# Reading a nanobody interface on a TusA family protein

How does a binder hold a surface that is greasy in one place and charged in the next? That is the problem posed by this target, a sulfurtransferase TusA family protein from the FCB group of bacteria. The binder is a nanobody, which meets its target through three loops, CDR1, CDR2 and CDR3.

Target sequence: MEIKMTLDCKGLSCPMPMMKVAKAMKELNVGEVLEMFGTDPGTKTDLPNWCEKTGNQLIECTDLEGGITKMLIQKA

Starting nanobody: EVKLVESGGGLVQPGGSLRLSCAASGSIDGFFIMGWYRQTPGKQRDLVADIYLSGRLEYGDSVKGRFTISRDNTKNTVYLQMNSLKPEDTAVYYCYGYDFDMEAYWGQGTQVTVSS

Structure prediction before any mutation:
């Protein structure tokens, strides 16, 4: 799986991670993958919901050490 | 053109209640987030409450337990029930929304005054 873009959202609170994801996704072509790192618990609920509504796919949501979550989103 | 229009502000005694409403007009697919900020003169806007499409809620610390936010997604409308109002709740209350592109929309504001 090829990651086209990586966003660092560590330390950002709602709605900032979603704003960065939405903007980044406009720059990706269908099939390309966005990687995002964040620490906001709300984003773990929001991003899947946003993906479902917009048609993009949440490929992975992995909890890492230090309260960091890695998410992979594929452009539809 | 999409516009947010607030209603329900006014003057109320301490301990009283008000219910704010905010409706979107115009052609829009909907909002991912809707909510309220408030601003007193000379200060930054503070988060009062917001509600996500999923129903997830956020409240500012100073209003938890006293204010309740809700939304009607079929009407693109958000409501704020304000109970146990205090003089420090006096502010202009602004409705806001983020669409699915995370573009922000703001209302013009409605004055809430809590005074004896």
């Amino acid at each position: 799986m090829e990651i086209k873009m990586t966003l660092d959202c560590k330390g950002l609170s709602c709605p900032m991670p979603m704003m960065k994801v939405a903007k980044a996704m406009k720059e990706l072509n269908v099939g390309e993958v966005l990687e995002m790192f964040g620490t906001d618990p709300g984003t773990k609920t929001d991003l899947p919901n946003w993906c479902e509504k917009t048609g993009n796919q949440l490929i992975e949501c992995t909890d890492l050490e230090g309260g960091i979550t890695k998410m992979l989103i594929q452009k539809a | 053109e999409v516009k947010l229009v607030e209603s329900g502000g006014g003057l109320v005694q301490p301990g009283g209640s008000l219910r704010l409403s905010c409706a979107a007009s115009g052609s829009i697919d909907g909002f991912f987030i809707m909510g309220w900020y408030r601003q007193t003169p000379g200060k930054q806007r503070d988060l009062v409450a917001d509600i996500y499409l999923s129903g997830r809620l956020e409240y500012g610390d100073s209003v938890k337990g006293r204010f309740t936010i809700s939304r009607d997604n079929t009407k693109n409308t958000v409501y704020l029930q304000m109970n146990s109002l205090k003089p420090e709740d006096t502010a202009v209350y602004y409705c806001y929304g983020y669409d699915f592109d995370m573009e922000a929309y703001w209302g013009q504001g409605t004055q809430v005054t809590v005074s004896s």

Numbering runs sequentially along each chain, not by an antibody scheme. On the target, Met18, Met19, Ala22 and Trp50 offer hydrophobic surface on helices. Close by are acidic Asp46 and basic Lys26 and Lys53, while Cys14 and Pro15 sit in a loop. A binder has to match each of these neighborhoods. Both the structures and the direction of every binding change described here are computed predictions, which no measurement has confirmed.

## CDR2 by Asp46, CDR3 by the methionines

Q: Tyr52 in CDR2 rests against the target's Cys14 and Asp46, and Tyr98 in CDR3 against its Pro15. What do edits Y52T and Y98N do together?

A: The pair is computed to be unfavorable, so the starting design remains the incumbent. Thr52 only grazes the target's Asp46, and Asn98 only grazes Pro15. A likely reason is that both new side chains are smaller and lack an aromatic ring to cover the surface.

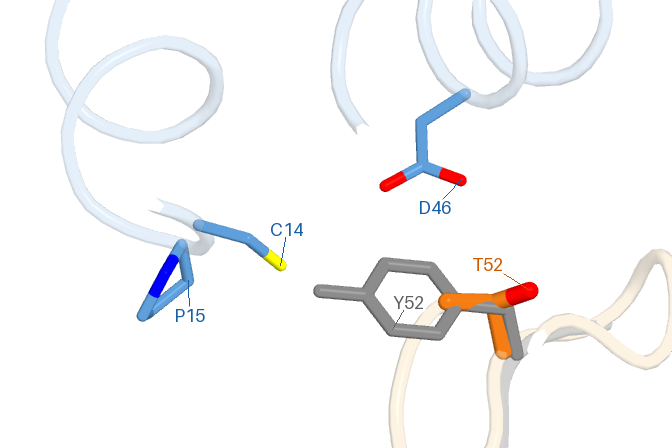
Edit Y52T near target residues Cys14, Pro15 and Asp46, with the old side chain gray, the new one orange and the target's residues blue. These views use one predicted model apiece and draw its polar contacts as dashes; the description keeps to bonds found in a majority of the models.

Q: Arg56 in CDR2 touches the target's Gly42 and Thr45 and forms a salt bridge with Asp46. Met102 in CDR3 lies against Met18, Met19 and Ala22. What follows from R56F with M102A?

A: Predicted affinity decreases sharply, and the incumbent stays. The model does not settle on a placement for this variant, so its new contacts cannot be read. Plausibly, losing a positive charge beside Asp46 and a long hydrophobic side chain beside the methionines both hurt, but the step cannot separate them.

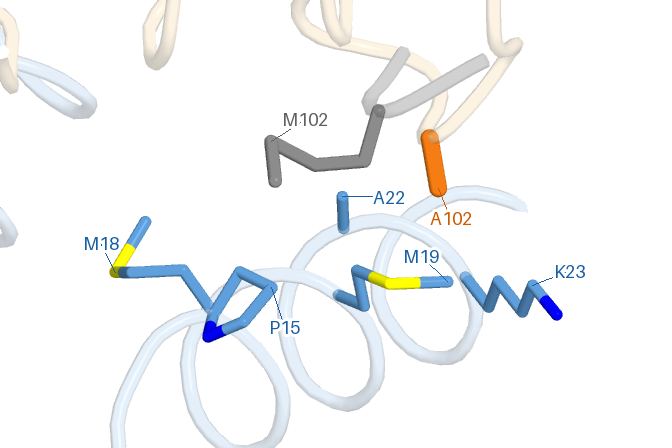
Edit M102A near target residues Pro15, Met18, Met19, Ala22 and Lys23.

Q: The same Arg56, with its salt bridge to the target's Asp46, is now edited by R56H, while Tyr98, beside Pro15, is edited by Y98R. How does this pair fare?

A: It is expected to enhance affinity, and both edits carry forward in a new incumbent. His56 hydrogen-bonds to the target's Asp46 and also touches Cys14 and Gly42, while Arg98 reaches Met19. Nearby, the binder's Ser54 gains a hydrogen bond to Asp46 and contact with Asn49. Histidine probably suits this spot because it stays polar toward the acid, though the credit is shared with Y98R.

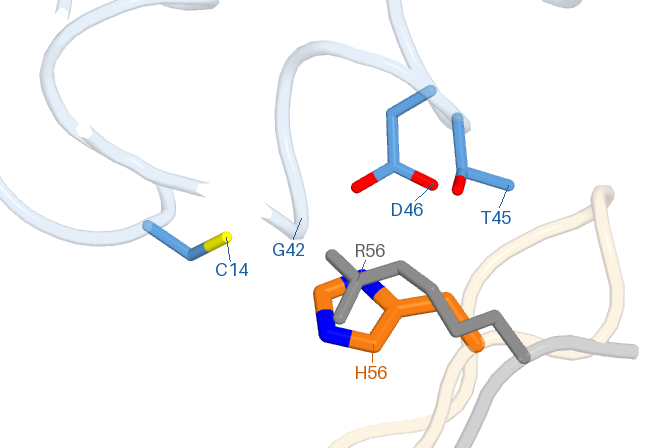
Edit R56H near target residues Cys14, Gly42, Thr45 and Asp46.

Q: His56 now bonds to the target's Asp46, and Glu58, also in CDR2, just brushes Cys14. What if H56Y and E58I are made together?

A: This variant ranks lower than the incumbent, which is kept. Tyr56 retains only Gly42 on the target, while Ile58 settles against Cys14. The extra hydrophobic contact apparently does not make up for the lost interaction between residue 56 and Asp46.

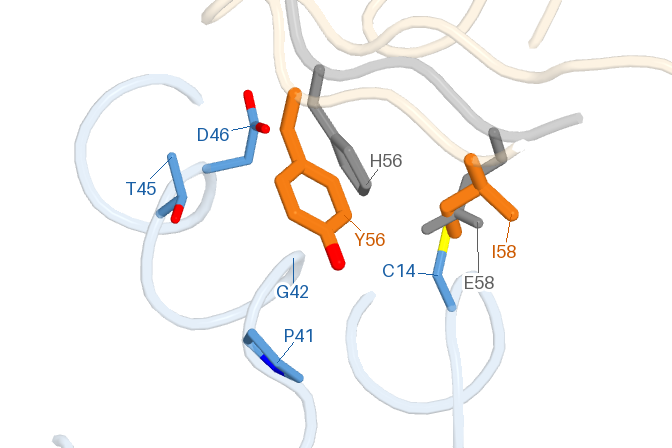
Edits H56Y and E58I near target residues Cys14, Pro41, Gly42, Thr45 and Asp46.

Q: Can H56R, replacing the histidine that bonds to the target's Asp46, be combined with M102F, replacing the methionine on Met18, Met19 and Ala22?

A: Predicted affinity is essentially unchanged, so the incumbent stays. Arg56 restores the salt bridge to the target's Asp46, and Phe102 keeps the old contacts while adding Trp50. Elsewhere Arg98 lets go of Met19, and the salt bridge to Lys26 passes from the binder's Glu103 to its Asp101. Gains and losses seem to cancel, which fits both replacements keeping the general character of the old side chains.

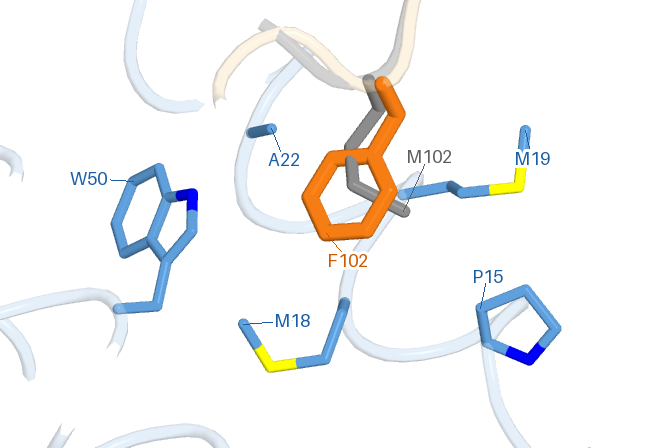
Edit M102F near target residues Pro15, Met18, Met19, Ala22 and Trp50.

## The side facing Lys53 and Trp50

Q: Leu53 in CDR2 lies on the target's Lys53. Phe100 in CDR3 touches Lys53 and Thr54, and its backbone hydrogen-bonds to Trp50. What do L53S and F100L do?

A: The pair is computed to be favorable, and both edits enter the new incumbent. Ser53 hydrogen-bonds to the target's Asn49 and still touches Lys53; Leu100 keeps all the contacts of the phenylalanine. The new polar contact at position 53 is a reasonable explanation, but the edits are not tested apart.

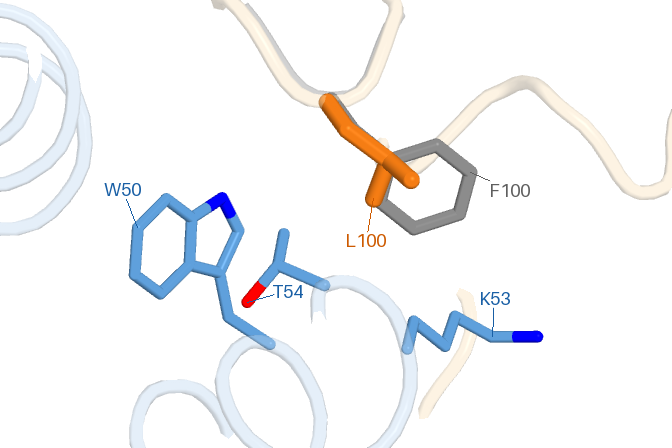
Edit F100L near target residues Trp50, Lys53 and Thr54.

Q: In the incumbent, Tyr52 touches the target's Asp46, and His56 bonds to that same acid while touching Cys14 and Gly42. What happens with Y52L and H56F?

A: Predicted affinity falls steeply, and the incumbent is retained. Leu52 touches the target's Cys14 and Asp46, but Phe56 keeps only Cys14 and Gly42. The binder's Ser53 and Ser54 also lose their contacts with Lys53 and Asn49. Phenylalanine cannot offer Asp46 a polar side-chain partner, which may be part of the cost.

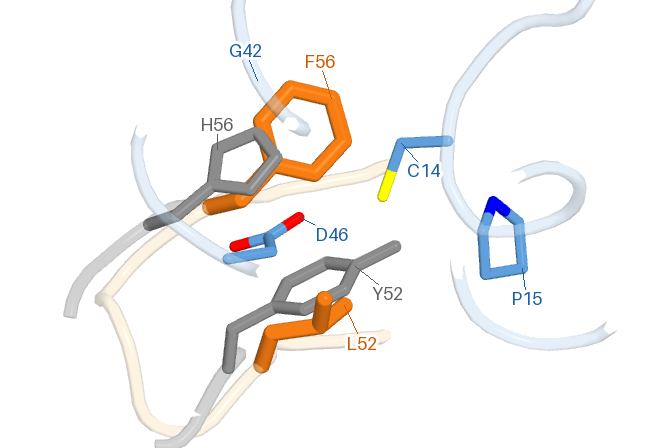
Edits Y52L and H56F near target residues Cys14, Pro15, Gly42 and Asp46.

Q: Ser53 hydrogen-bonds to the target's Asn49 and touches Lys53, and Asp101 in CDR3 sits by Lys26. How do S53Y and D101S perform?

A: They rank far lower, and neither is adopted. Tyr53 gains a hydrogen bond to the target's Lys53 but loses the one to Asn49, while Ser101 only skims Ala22 and Lys26. Removing a negative charge beside Lys26 probably costs something, but the contacts do not show which edit does more harm.

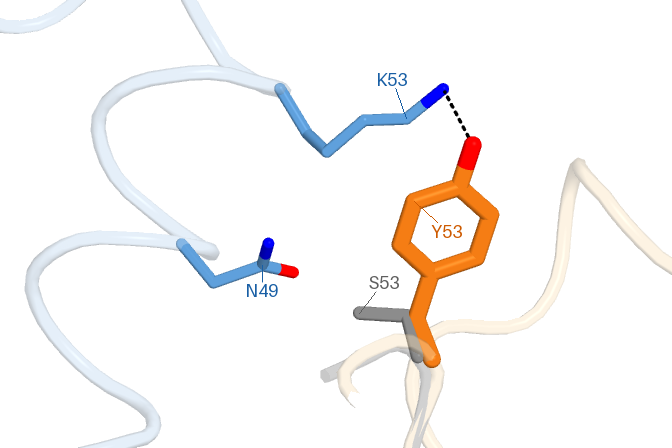
Edit S53Y near target residues Asn49 and Lys53.

Q: Phe32 in CDR1 spans the target's Met18, Asp46, Asn49 and Trp50, and Leu100 touches Lys53 and Thr54. What do F32L and L100R bring?

A: The variant is expected to reduce affinity by a wide margin, so the incumbent stands. No reliable placement emerges, leaving the new contacts unknown. One likely problem is that Arg100 would bring a positive charge to the neighborhood of the target's Lys53, which is also positive.

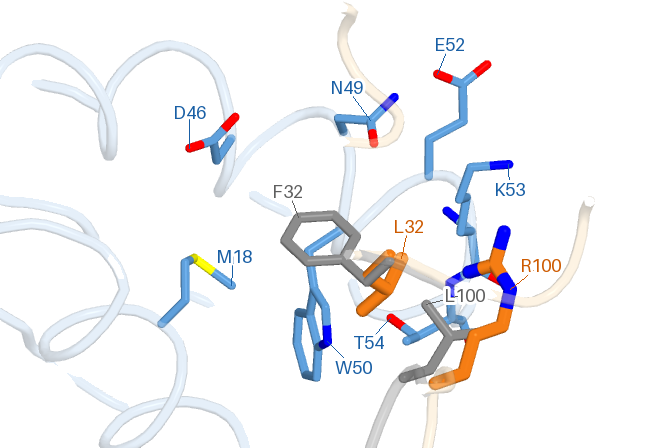
Edits F32L and L100R, laid onto the earlier design's pose, near target residues Met18, Asp46, Asn49, Trp50, Glu52, Lys53 and Thr54.

## CDR1 between the loop and the helices

Q: Ile33 in CDR1 lightly meets the target's Pro15, and His56 still holds Asp46. What if I33F is paired with H56Q?

A: The pair is computed to be strongly unfavorable and is dropped. The predicted complex is too uncertain to show new contacts. Glutamine is polar but, unlike histidine, cannot take on a positive charge near Asp46; that may matter, though the bulkier Phe33 could equally be at fault.

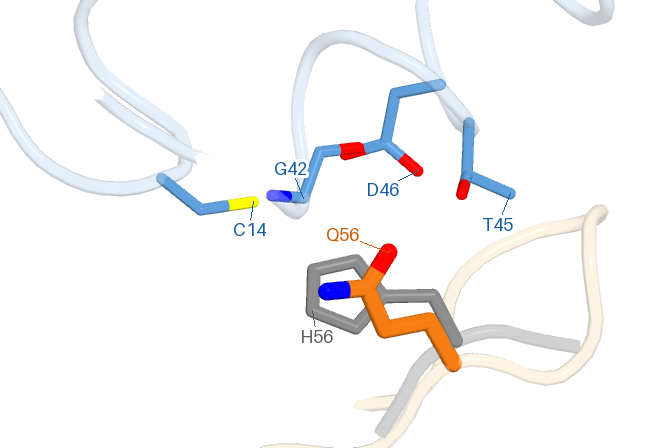
Edit H56Q near target residues Cys14, Gly42, Thr45 and Asp46.

Q: Ile33 is edited again, by I33M, alongside S54F in CDR2, where Ser54 hydrogen-bonds to the target's Asp46 and touches Asn49. Where does that lead?

A: It leads to a much lower rank, and the incumbent holds. Met33 does reach the target's Pro15, and Phe54 covers Thr45, Asp46 and Asn49. Yet the hydrogen bond from residue 54 is gone, Phe32 leaves Met18, and Ser53 loses both Asn49 and Lys53. The larger side chains may be displacing their neighbors.

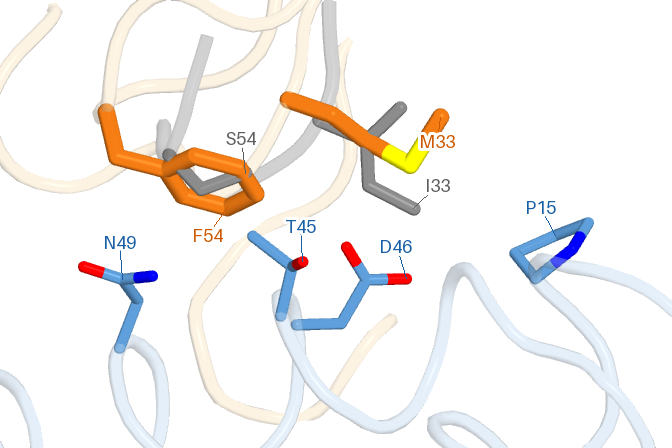
Edits I33M and S54F near target residues Pro15, Thr45, Asp46 and Asn49.

Q: Phe32 bridges the target's Met18, Asp46, Asn49 and Trp50, with Tyr52 beside it on Asp46. What is left after F32G and Y52T?

A: Predicted affinity drops heavily, and the incumbent is unchanged. The model gives no dependable arrangement to inspect. Since glycine has no side chain beyond a hydrogen and threonine has no ring, a loss of aromatic surface is the natural suspicion.

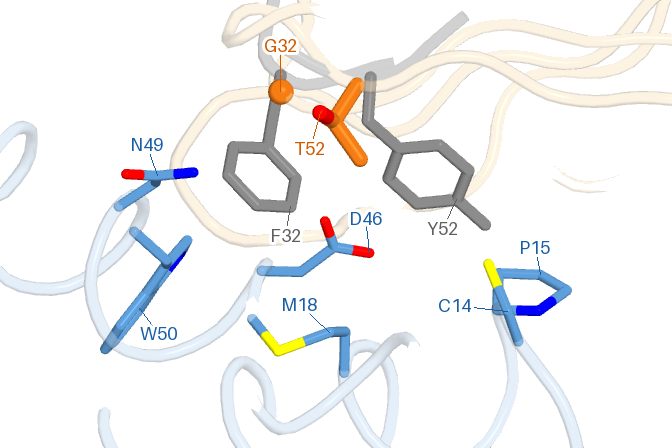
Edits F32G and Y52T near target residues Cys14, Pro15, Met18, Asp46, Asn49 and Trp50.

Q: Would a gentler edit at the same CDR1 position, F32Y, work with E103N in CDR3, where Glu103 forms a salt bridge with the target's Lys26?

A: This pair also ranks far below the incumbent and is set aside. Tyr32 keeps every contact of the phenylalanine, adds Lys53, and hydrogen-bonds to the target's Asp46 and Asn49. Asn103 merely skims Lys26, and Ser53 loses its bond to Asn49. The contacts do not explain so large a fall: Tyr32 appears to gain, and losing one charge pair seems a small price by comparison.

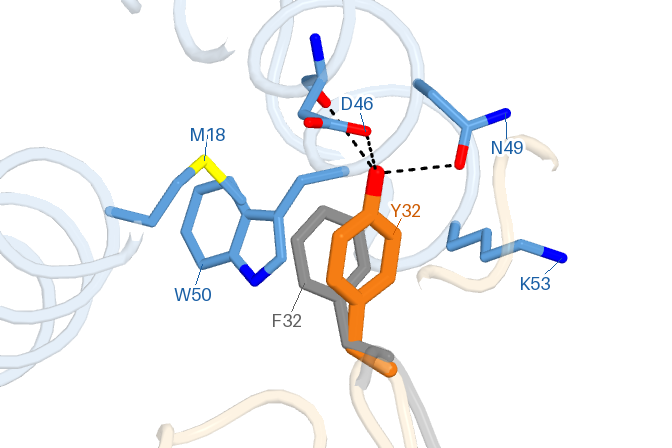
Edit F32Y near target residues Met18, Asp46, Asn49, Trp50 and Lys53.

## Where the three loops meet the target

Q: Ser54 bonds to the target's Asp46 and touches Asn49, while Asp101 lies on Lys26. What do S54G and D101S change?

A: They are expected to reduce affinity, and the incumbent remains. Gly54 only skims the target's Asn49, and Ser101 has just slight contact with Ala22 and Lys26. Ser53 gains a bond to Lys53, but Phe32 loses Met18. Glycine has no side chain to bond with Asp46, a probable share of the loss.

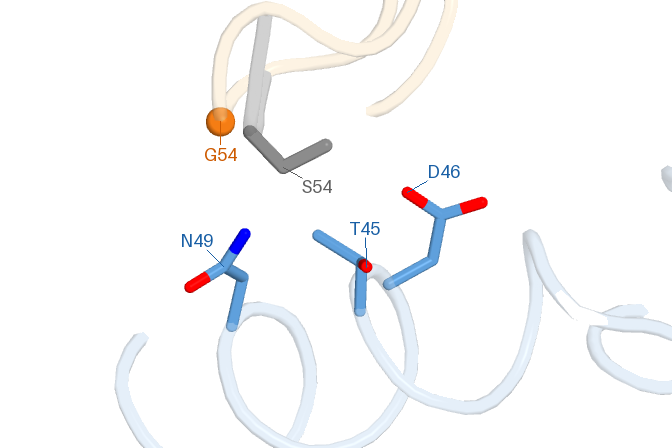
Edit S54G near target residues Thr45, Asp46 and Asn49.

Q: Ile33 barely meets the target's Pro15, and Leu100 touches Lys53 and Thr54. What if I33L is made while L100F restores the original phenylalanine?

A: The pair ranks higher, and both edits join a new incumbent. Leu33 rests on the target's Pro15, and Phe100 adds side-chain contact with Trp50 while keeping the rest. Tyr52 now reaches Cys14 and Pro15 too. Asp101 gains a backbone hydrogen bond to Lys26, although Glu103 gives up its salt bridge there. Better hydrophobic cover is a fair inference, shared between the edits.

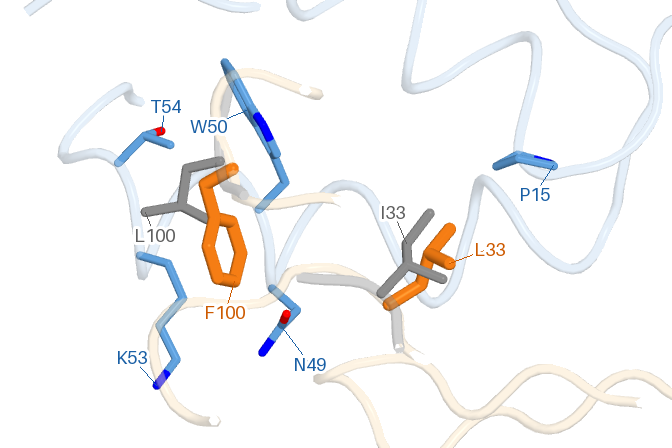
Edits I33L and L100F near target residues Pro15, Asn49, Trp50, Lys53 and Thr54.

Q: Tyr52 now touches the target's Cys14, Pro15 and Asp46, and Ser53 bonds to Asn49. Can this stretch take charges, through Y52E and S53R?

A: Predicted affinity decreases by a large amount, and the incumbent is kept. The variant has no trustworthy placement. The charges look badly matched: Glu52 would sit near acidic Asp46, and Arg53 near basic Lys53.

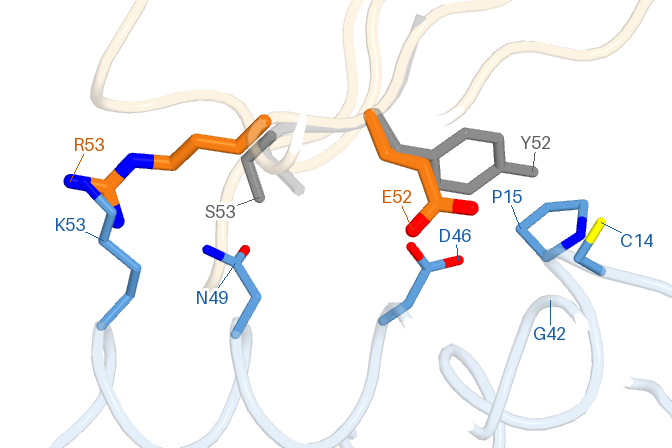
Edits Y52E and S53R, laid onto the earlier design's pose, near target residues Cys14, Pro15, Gly42, Asp46, Asn49 and Lys53.

Q: Ser54 touches the target's Thr45 and Asn49 and bonds to Asp46; Met102 covers Met18, Met19 and Ala22. What do S54D and M102P do?

A: They are computed to be highly unfavorable, so nothing carries forward. Again the modelled position is too unsure to list contacts. Asp54 would place a negative charge beside the target's Asp46, and repulsion is a likely contributor, with the loss of Met102 as another candidate.

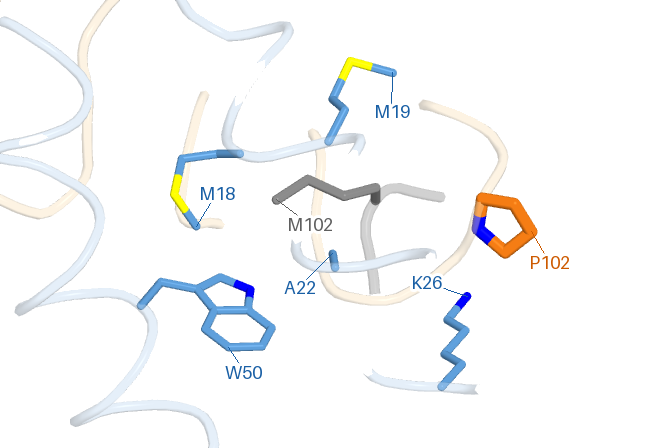
Edit M102P, laid onto the earlier design's pose, near target residues Met18, Met19, Ala22, Lys26 and Trp50.

Q: Phe100 touches the target's Trp50, Lys53 and Thr54, and Met102 remains on its methionine patch. How do F100Y and M102V fare?

A: The variant ranks far lower, and the incumbent stays. Tyr100 preserves every contact, including the backbone bond to the target's Trp50. Val102 holds Met19 and Ala22 and meets Lys23, but loses Met18. The shorter side chain may cover the patch less well, though the contacts do not account for the full size of the drop.

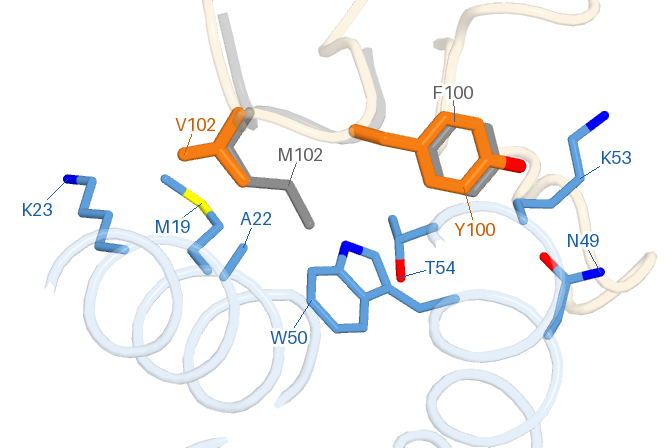
Edits F100Y and M102V near target residues Met19, Ala22, Lys23, Asn49, Trp50, Lys53 and Thr54.

The overall best is therefore the incumbent formed by I33L with L100F. It differs from the start by I33L, L53S, R56H and Y98R, has phenylalanine at position 100 as the start did, and is predicted to bind far better than the start.

Final nanobody: EVKLVESGGGLVQPGGSLRLSCAASGSIDGFFLMGWYRQTPGKQRDLVADIYSSGHLEYGDSVKGRFTISRDNTKNTVYLQMNSLKPEDTAVYYCYGRDFDMEAYWGQGTQVTVSS

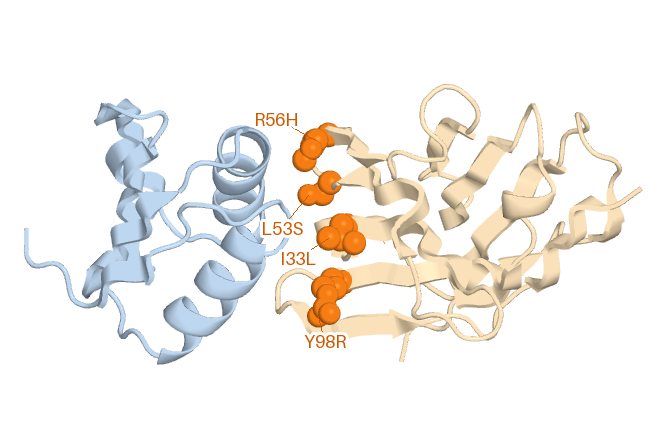
The whole final complex, with the target pale blue, the binder pale orange and the side chains that differ from the start shown as orange spheres.

## What this target wants from a binder

Beside the target's Asp46, the predictions favor a binder side chain at position 56 that is polar and can carry positive charge. Histidine is in the best design and arginine ranks level with it in a paired step; tyrosine, phenylalanine and glutamine all appear in losing pairs. Ser54 adds a small polar contact to the same acid, and its replacements by phenylalanine, glycine and aspartate all sit in losing pairs.

For the hydrophobic surface, the predictions favor keeping Phe32 and Tyr52 as aromatic anchors, and Met102 as a long, flexible cover for Met18, Met19 and Ala22. Phenylalanine at 102 holds level in its pair, while alanine, valine and proline appear in pairs that fall far. At position 100, phenylalanine and leucine both occur in winning pairs, whereas arginine and tyrosine occur in losing ones. Leu33 appears to suit Pro15.

Small Ser53 goes with success near Asn49 and Lys53, and Arg98 with contact to Met19. Asp101 seems worth keeping near Lys26, while the Glu103 salt bridge looks dispensable, since the best design lacks it. What to avoid is acid near Asp46, extra positive charge near Lys53, and shrinking the large hydrophobic side chains. Because every step pairs two edits, these remain lessons about likely contributors, not proven single causes.